User: The target is shikimate kinase from an unclassified Frankia: MTVVLVGRSGVGKSTTANVLAELTGRALVEVGDVVRSGAVQAGRSPLDHARQVIGSGDETHFVRRAIDEVRRRGPSVIVGPRLPAELAYLRRELPPVLAIGLLLPTAQRWARIARRSSAFDPAAQAVRDEIEENWGLARTLADCDWRISTVGSPRAVVVECLRHWSRFGASAAI

The starting nanobody, numbered sequentially, is: EVQLVESGGGVVQPGGSLRLSCVASRIPVEELLMAWYRQTPGNQRDWLATISTEDIIFYADSVKGRFTVSRDNAKNTVYLQMNSLRPEDTALYYCRDVLDNYWGQGTLVTVSS

A model of the two together, with the target as the first chain:
């Protein structure tokens, strides 16, 4: 059983995923860590590396590496798929999958990012958001089983995720 | 800032039962995302069970069917009822407020003849 969190940068997905993993005794597998590792080896920024790999037509490259981690570490919370092909691949390779999309309006996402980094640049962030949208992130979010706003408290977001998890586990167990 | 105090640890024979208590202070326990962990020397803490603010409960496979988590809001306490205890259940047991990352001091459980 695999739980997948999808969301734009600054939505709180890593924080939510970490707490969920700790509350359920699951490993945390971040697709972003796979991207960053490959980017270092390529001598590129993480965004540029992801653009090059995806642009070459290999849309499942990063999630294939994430799946290798899941198979090594056992049942996991996976965070950070962005493309529809990535979510579809995870559903095929690691069933059953509970996919939860996390949503936050742009102004609030950018405010959260700015609090984390004194180097926040709105123009650069707008370019990143557009690139992720061109990858089909809105469709990936629509293809999730559930969508949760992260406007509220972190506790409320986690509780809603656990509610969906509990219902999914009961349905999957017959 | 929540404060957590575990109690109820002790020595018990294999097949025995023990109930651990985790008393919370300063914050109502029903507002916390609480989990139980245990640790043997030289190892990481292992997750055992979680109880959410809405009484959604999860168990680790190693304890499912033997351990039961519960909450008593009037006493501001979370419990871990441990049945059919085995020598491998010998450990230091902790409760934790997972979201804010506060731990208790731990209570020792020893299962031996």
């Amino acid at each position: 059983m695999t739980v997948v969190l999808v969301g734009r940068s600054g939505v709180g997905k890593s924080t939510t995923a970490n707490v969920l993993a700790e509350l359920t005794g699951r490993a945390l597998v971040e697709v972003g860590d796979v991207v960053r590792s490959g980017a270092v080896q390529a001598g590129r920024s993480p965004l540029d590396h992801a653009r090059q790999v995806i642009g070459s037509g290999d849309e499942t490259h990063f999630v294939r590496r994430a799946i290798d981690e899941v198979r090594r570490r056992g049942p996991s919370v996976i965070v950070g798929p962005r493309l529809p092909a990535e979510l579809a691949y995870l559903r095929r390779e690691l069933p059953p999958v509970l996919a939860i999309g996390l949503l936050l309006p742009t102004a609030q996402r950018w405010a959260r990012i700015a609090r984390r980094s004194s180097a926040f640049d709105p123009a650069a962030q707008a370019v990143r958001d557009e690139i992720e949208e061109n990858w089909g992130l809105a469709r990936t979010l629509a293809d999730c089983d559930w969508r949760i706003s992260t406007v509220g408290s972190p506790r409320a977001v986690v509780v809603e995720c656990l509610r969906h998890w509990s219902r999914f586990g009961a349905s999957a167990a017959i | 800032e929540v404060q957590l105090v575990e109690s109820g640890g002790g020595v018990v024979q294999p097949g025995g039962s023990l109930r651990l208590s985790c008393v919370a202070s300063r914050i109502p326990v029903e507002e916390l995302l609480m989990a139980w962990y245990r640790q043997t020397p030289g190892n990481q803490r292992d997750w055992l069970a979680t109880i959410s603010t809405e009484d959604i409960i999860f168990y680790a496979d190693s304890v499912k069917g033997r351990f039961t988590v519960s909450r008593d809001n009037a006493k501001n306490t979370v419990y871990l009822q441990m049945n059919s205890l085995r020598p491998e259940d010998t450990a230091l047991y902790y409760c934790r407020d997972v979201l804010d990352n506060y731990w208790g001091q731990g209570t020792l459980v020893t299962v031996s003849s």

Model: All structures here are computed, so every effect on binding is a prediction rather than a measurement.

User: Assume the nanobody gets serine in place of both Glu31 and Leu33 in CDR1, and leucine in place of Val98 in CDR3. Glu31's backbone hydrogen-bonds to target Arg155, Leu33 and Val98 touch target Leu23, and Leu33 also reaches target Val158. Is binding predicted to drop?

Model: Yes, sharply, and no reliable pose emerges. Losing Leu33's hydrophobic bulk may contribute, but the three mutations can't be separated. The starting design remains the parent.

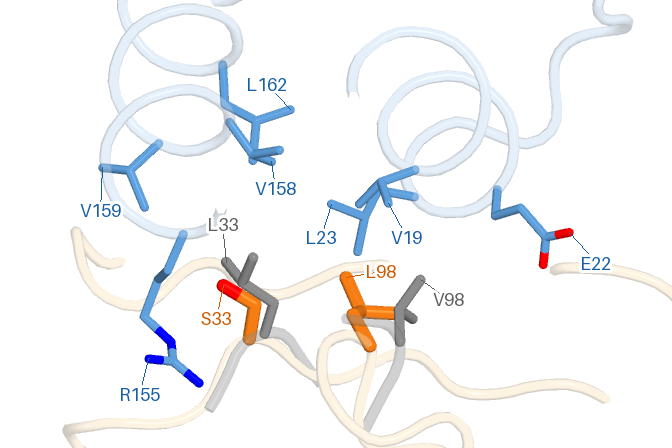
Leucine at 98 and serine at 33, overlaid on the parent's pose near target Leu23 and Val158, with old side chains gray, new ones orange and target residues blue. Only one of the repeated predictions is pictured each time, with dashes for its possible hydrogen bonds; a bond that most other predictions lack is treated as absent in the text.

User: Next is serine in place of Thr50 and Val98, and threonine in place of Ser52. In CDR2, Thr50 touches target Leu23 and hydrogen-bonds to its backbone, while Ser52 grazes target Leu162. How would you classify the effect?

Model: Predicted binding is about unchanged, so the parent stays. Ser50 keeps both interactions, Thr52 rests against Leu162, and Ser98 hydrogen-bonds to target Glu22 while still touching Leu23. A hydroxyl seems sufficient at 50, though opposing effects could be cancelling.

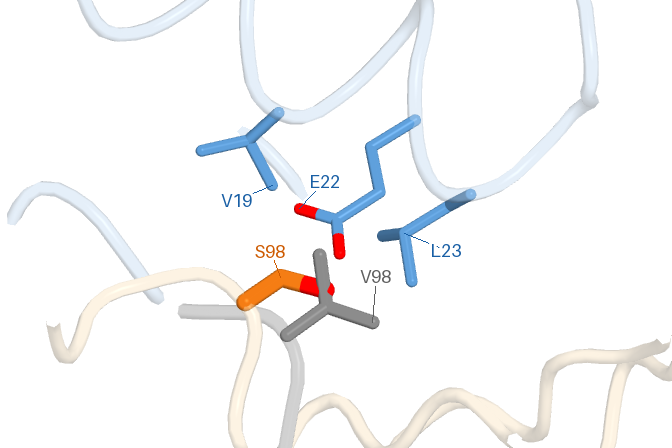
Serine in place of Val98, beside target Glu22 and Leu23.

User: Could valine in place of Ser52, phenylalanine in place of Leu99 and glutamate in place of Asp100 boost binding? In CDR3, Leu99 lies against target Val19, Pro154 and Arg155, and Asp100 forms a salt bridge with that arginine.

Model: Yes, binding is predicted to improve, and this mutant becomes the parent. Val52 meets target Val159 and Leu162, and Phe99 keeps the leucine's partners. Glu100 only brushes Arg155, and binder Glu54 loses its salt bridge to target Arg163. Better nonpolar packing may outweigh those losses, though no single mutation can be credited.

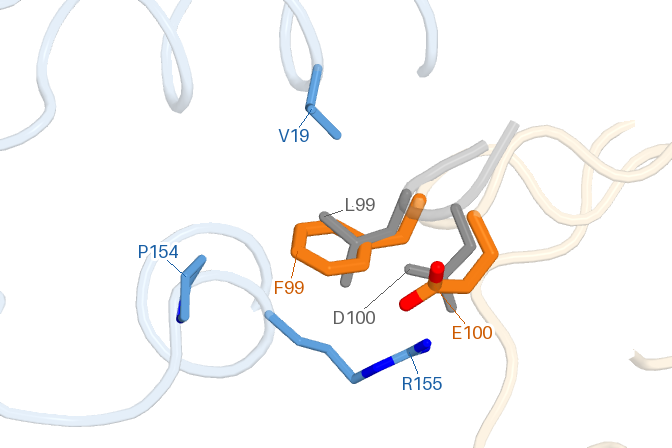
Phenylalanine at 99 and glutamate at 100, near target Val19, Pro154 and Arg155.

User: Suppose we put asparagine in place of Leu33, threonine in place of Val98 and leucine in place of Phe99. The first two touch target Leu23, and Phe99 covers target Val19, Pro154 and Arg155. Does predicted binding fall?

Model: Yes, steeply, with no dependable pose. Leucine at 99 was tolerated in the starting design, so suspicion falls more on the polar groups introduced beside Leu23.

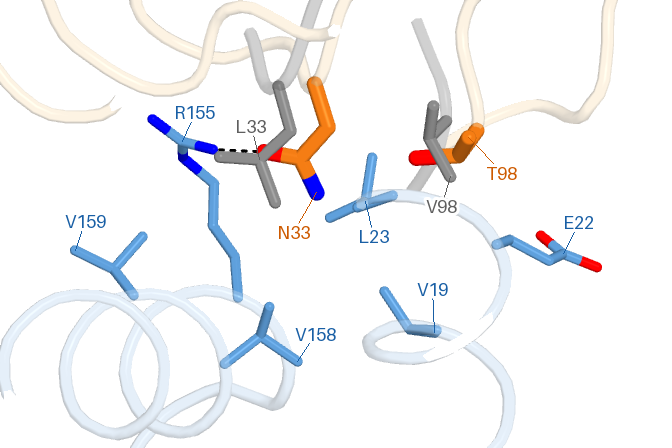
Asparagine at 33 and threonine at 98, around target Leu23.

User: Classify glutamate in place of Leu32, which only grazes target Arg155: is binding increased, decreased or unchanged?

Model: Decreased, in the prediction. Glu32 gains a salt bridge with Arg155, but framework residues Tyr37 and Trp47 lose their hydrogen bonds to the target backbone at Glu22 and Leu23. The new pairing may pull the binder into a poorer position.

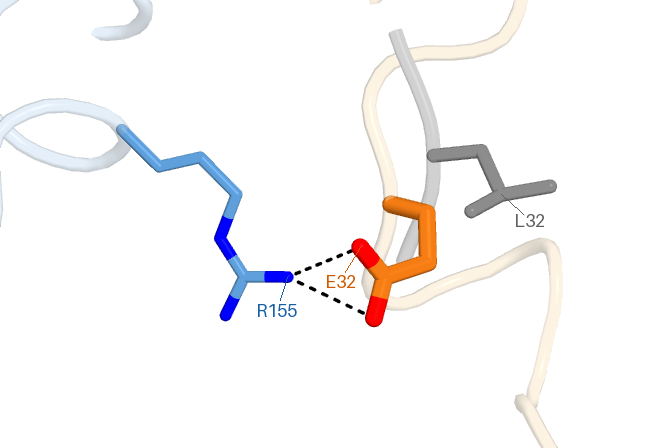
Glutamate in place of Leu32, next to target Arg155.

User: Might tryptophan in place of Glu31, arginine in place of Leu33 and tyrosine in place of Val52 strengthen binding? The old residues contact target Arg155, Leu23, and Val159 with Leu162, respectively.

Model: No, predicted binding is far weaker, and the model finds no convincing pose. Three larger side chains may crowd the interface, and Arg33 would bring positive charge to a hydrophobic patch near Arg155.

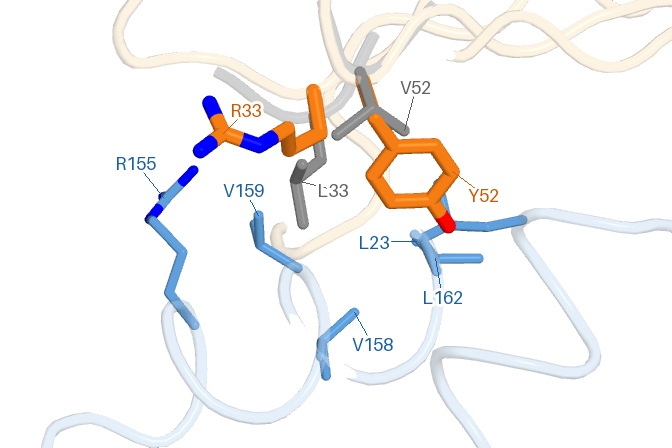
Arginine at 33 and tyrosine at 52, overlaid on the parent's pose near target Leu23, Arg155 and Leu162.

User: Assume just aspartate in place of Leu33, which sits against target Leu23. Is binding expected to drop?

Model: Yes, it's predicted to drop. Asp33 still touches Leu23 and forms a salt bridge with target Arg155, yet the same two framework hydrogen bonds disappear as with Glu32. The charge pair apparently doesn't repay putting a carboxylate on a nonpolar surface.

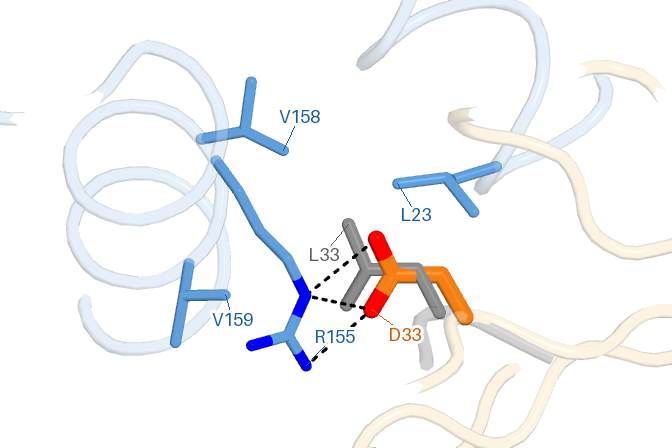
Aspartate in place of Leu33, near target Leu23 and Arg155.

User: How would you classify serine in place of Val98 on its own? The valine also touches target Leu23.

Model: Predicted binding is increased, and this is the new parent. Ser98 keeps that contact, binder Leu33 extends to target Val159 and Leu162, and Tyr37 hydrogen-bonds to the side chain of target Glu22 instead of its backbone. Glu31 loses its bond to Arg155. The smaller residue may let its neighbours settle better, although it brought no net gain in the earlier triple mutant.

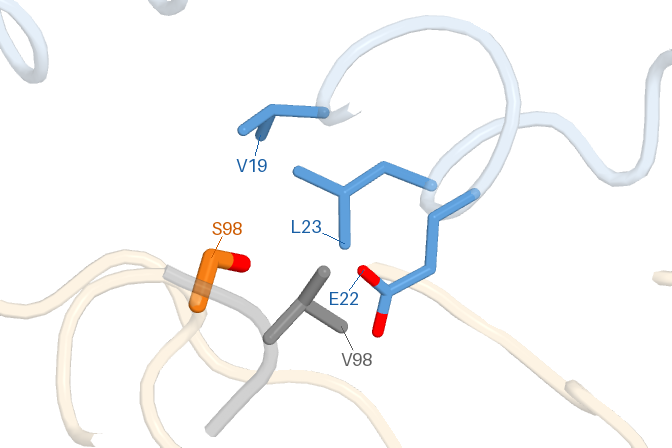
Serine in place of Val98, with target Val19, Glu22 and Leu23.

User: Could binding benefit from glycine in place of Glu31 and asparagine in place of both Thr50 and Asp97? Glu31 now skims target Arg155, Thr50 hydrogen-bonds to target Leu23's backbone, and Asp97 forms a salt bridge with Arg155.

Model: No, binding likely falls a long way, and the modelled pose is unreliable. Asn97 lacks the charge for that bridge, and Asn50 may not reproduce the short hydroxyl's geometry. Either could matter, as could glycine's flexibility.

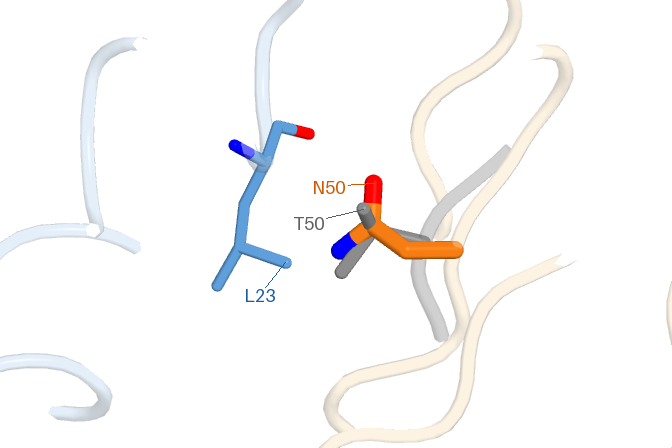
Asparagine in place of Thr50, beside target Leu23.

User: Assume phenylalanine in place of Leu32, glutamate in place of Asp97 and tyrosine in place of Phe99. Leu32 grazes target Arg155, Asp97 pairs with it, and Phe99 contacts it along with target Val19, Pro154 and Val158. Is a drop predicted?

Model: Yes, a large one, without a trustworthy pose. Glu97 keeps the charge but may be too long, and Tyr99 adds a hydroxyl to a largely nonpolar site. Both explanations are tentative.

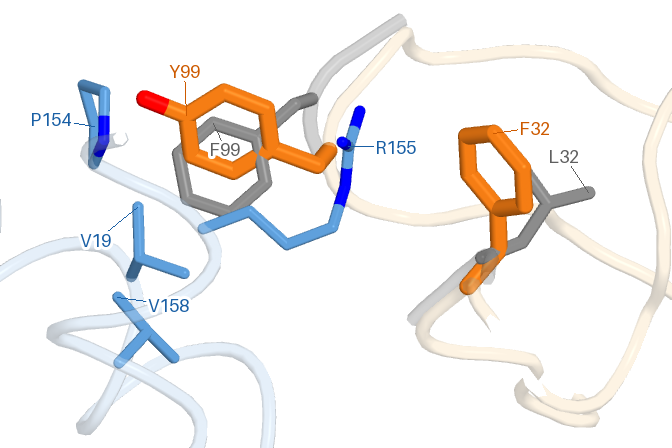
Tyrosine at 99 and phenylalanine at 32, near target Val19, Pro154, Arg155 and Val158.

User: Classify alanine in place of Pro28, leucine in place of Met34 and histidine in place of Arg96. The first two have no stable target contact, while Arg96 forms a salt bridge with target Glu22.

Model: Binding is predicted to increase, and all three carry forward into the parent. None of the new residues touches the target consistently. Elsewhere, binder Leu33 gains contact with target Arg155 and Glu100 forms a salt bridge to it, while Ser98 leaves target Leu23. The benefit may be indirect, through loop shape, and the contacts don't identify the mutation responsible.

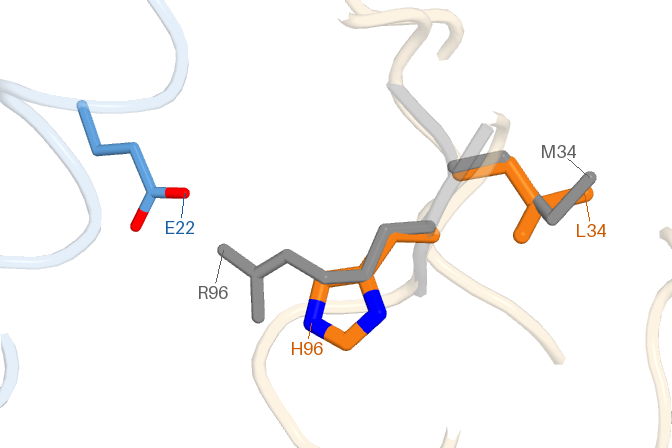
Histidine at 96 and leucine at 34, shown with target Glu22.

User: Could tryptophan in place of Leu32, methionine in place of Leu33 and tyrosine in place of Phe99 boost binding? Leu32 skims target Arg155, Leu33 spans target Leu23, Arg155, Val158, Val159 and Leu162, and Phe99 keeps its earlier partners.

Model: No, predicted binding is greatly reduced. Trp32 still only skims Arg155, and Tyr99 adds a hydrogen bond to target Pro154's backbone. But Met33 misses Arg155 and Leu162, Tyr37 lets go of target Glu22, and Asp97 loses its salt bridge. Together the mutations seem to loosen the fit.

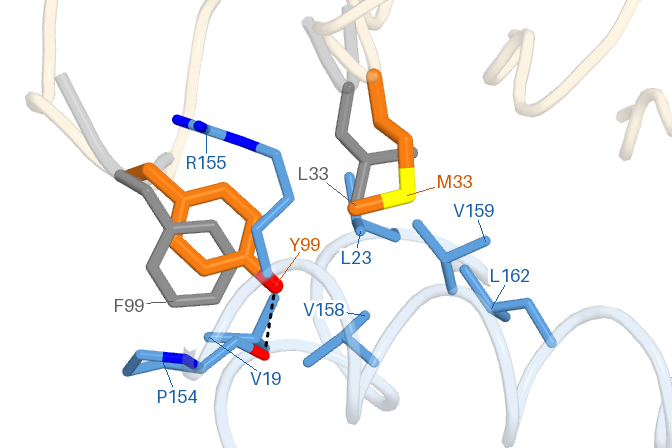
Methionine at 33 and tyrosine at 99, near target Leu23, Pro154, Val158 and Val159.

User: Assume only phenylalanine in place of Leu32, at the edge of target Arg155. Is binding predicted to drop?

Model: No, it's predicted to stay about level, and the parent is kept. The ring makes equally little contact. That suggests the earlier mutant containing Phe32 suffered more from Glu97 or Tyr99.

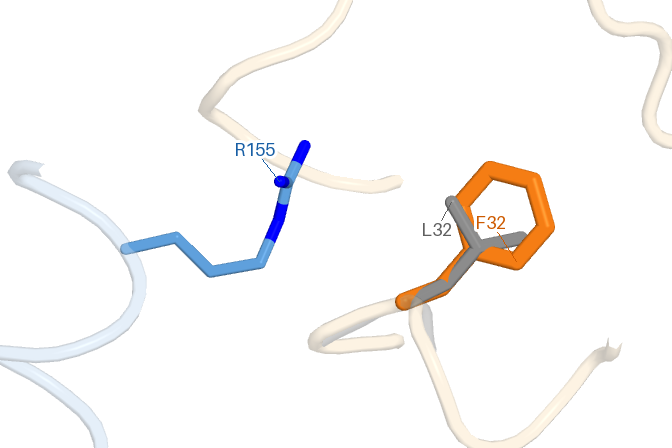
Phenylalanine in place of Leu32, beside target Arg155.

User: How would you classify methionine in place of Ala35, which lightly touches target Leu23?

Model: Predicted binding is strongly decreased. Met35 presses against target Glu22 and Leu23, while binder Leu33 loses target Val158 and Leu162, and Tyr37 loses its hydrogen bond to Glu22. The longer side chain probably wedges the surfaces apart.

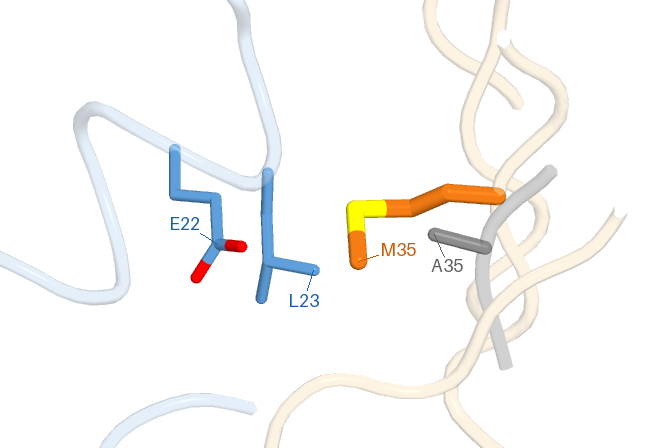
Methionine in place of Ala35, against target Glu22 and Leu23.

User: Could methionine in place of Leu33, aspartate in place of Ser98 and isoleucine in place of Phe99 help? Leu33 and Phe99 cover the same target patches as before, and Ser98 now hydrogen-bonds to target Glu22.

Model: No, binding is expected to be much weaker, and no credible pose appears. Asp98 could repel Glu22, and the other two mutations may disturb the hydrophobic fit.

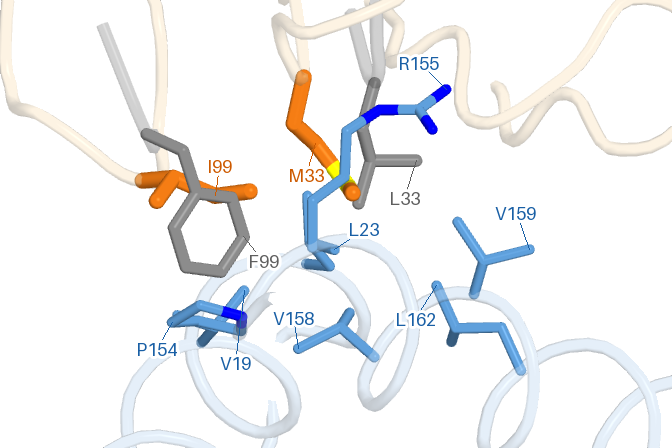
Methionine at 33 and isoleucine at 99, near target Val19, Leu23, Pro154 and Val158.

User: Which design comes out best overall?

Model: The parent carrying Ala28, Leu34, Val52, His96, Ser98, Phe99 and Glu100. It is predicted to bind far better than the start, with a confidently modelled interface. Its sequence is: EVQLVESGGGVVQPGGSLRLSCVASRIAVEELLLAWYRQTPGNQRDWLATIVTEDIIFYADSVKGRFTVSRDNAKNTVYLQMNSLRPEDTALYYCHDSFENYWGQGTLVTVSS

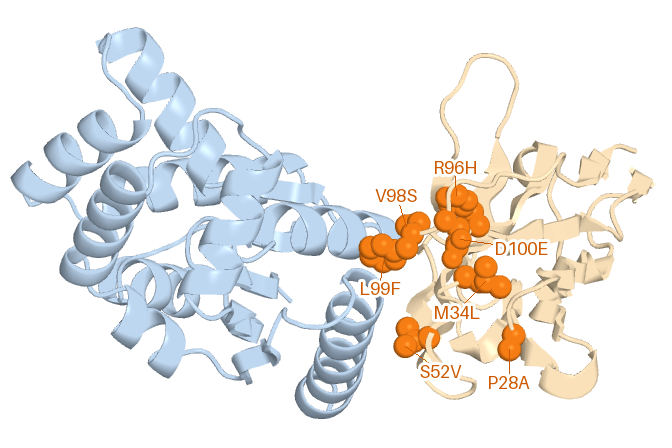
The final complex, with the target pale blue, the binder pale orange and side chains that differ from the start as orange spheres.

User: What does this target want from a binder?

Model: The predictions favor hydrophobic side chains against its helices. Binder Leu33 is central, covering target Leu23, Val158, Val159 and Leu162. Every mutant replacing it fared worse, though only aspartate was tried alone. Phe99 covers target Val19 and Pro154, Val52 meets Leu162, and Trp47, Ile56 and Phe58 extend the contact over target Thr24, Arg163, Trp165 and Ser166.

Around that core, they favor binder hydroxyls: Thr50 for the backbone of target Leu23, and Tyr37 and a small Ser98 for target Glu22. Acidic residues at binder positions 97 and 100 pair with target Arg155.

They argue against bulk at binder position 35 and against acids at 32 or 33, where a new salt bridge came with lost hydrogen bonds. Tyrosine at 99 and changes to Asp97 also look unfavorable, though these appeared only in combinations.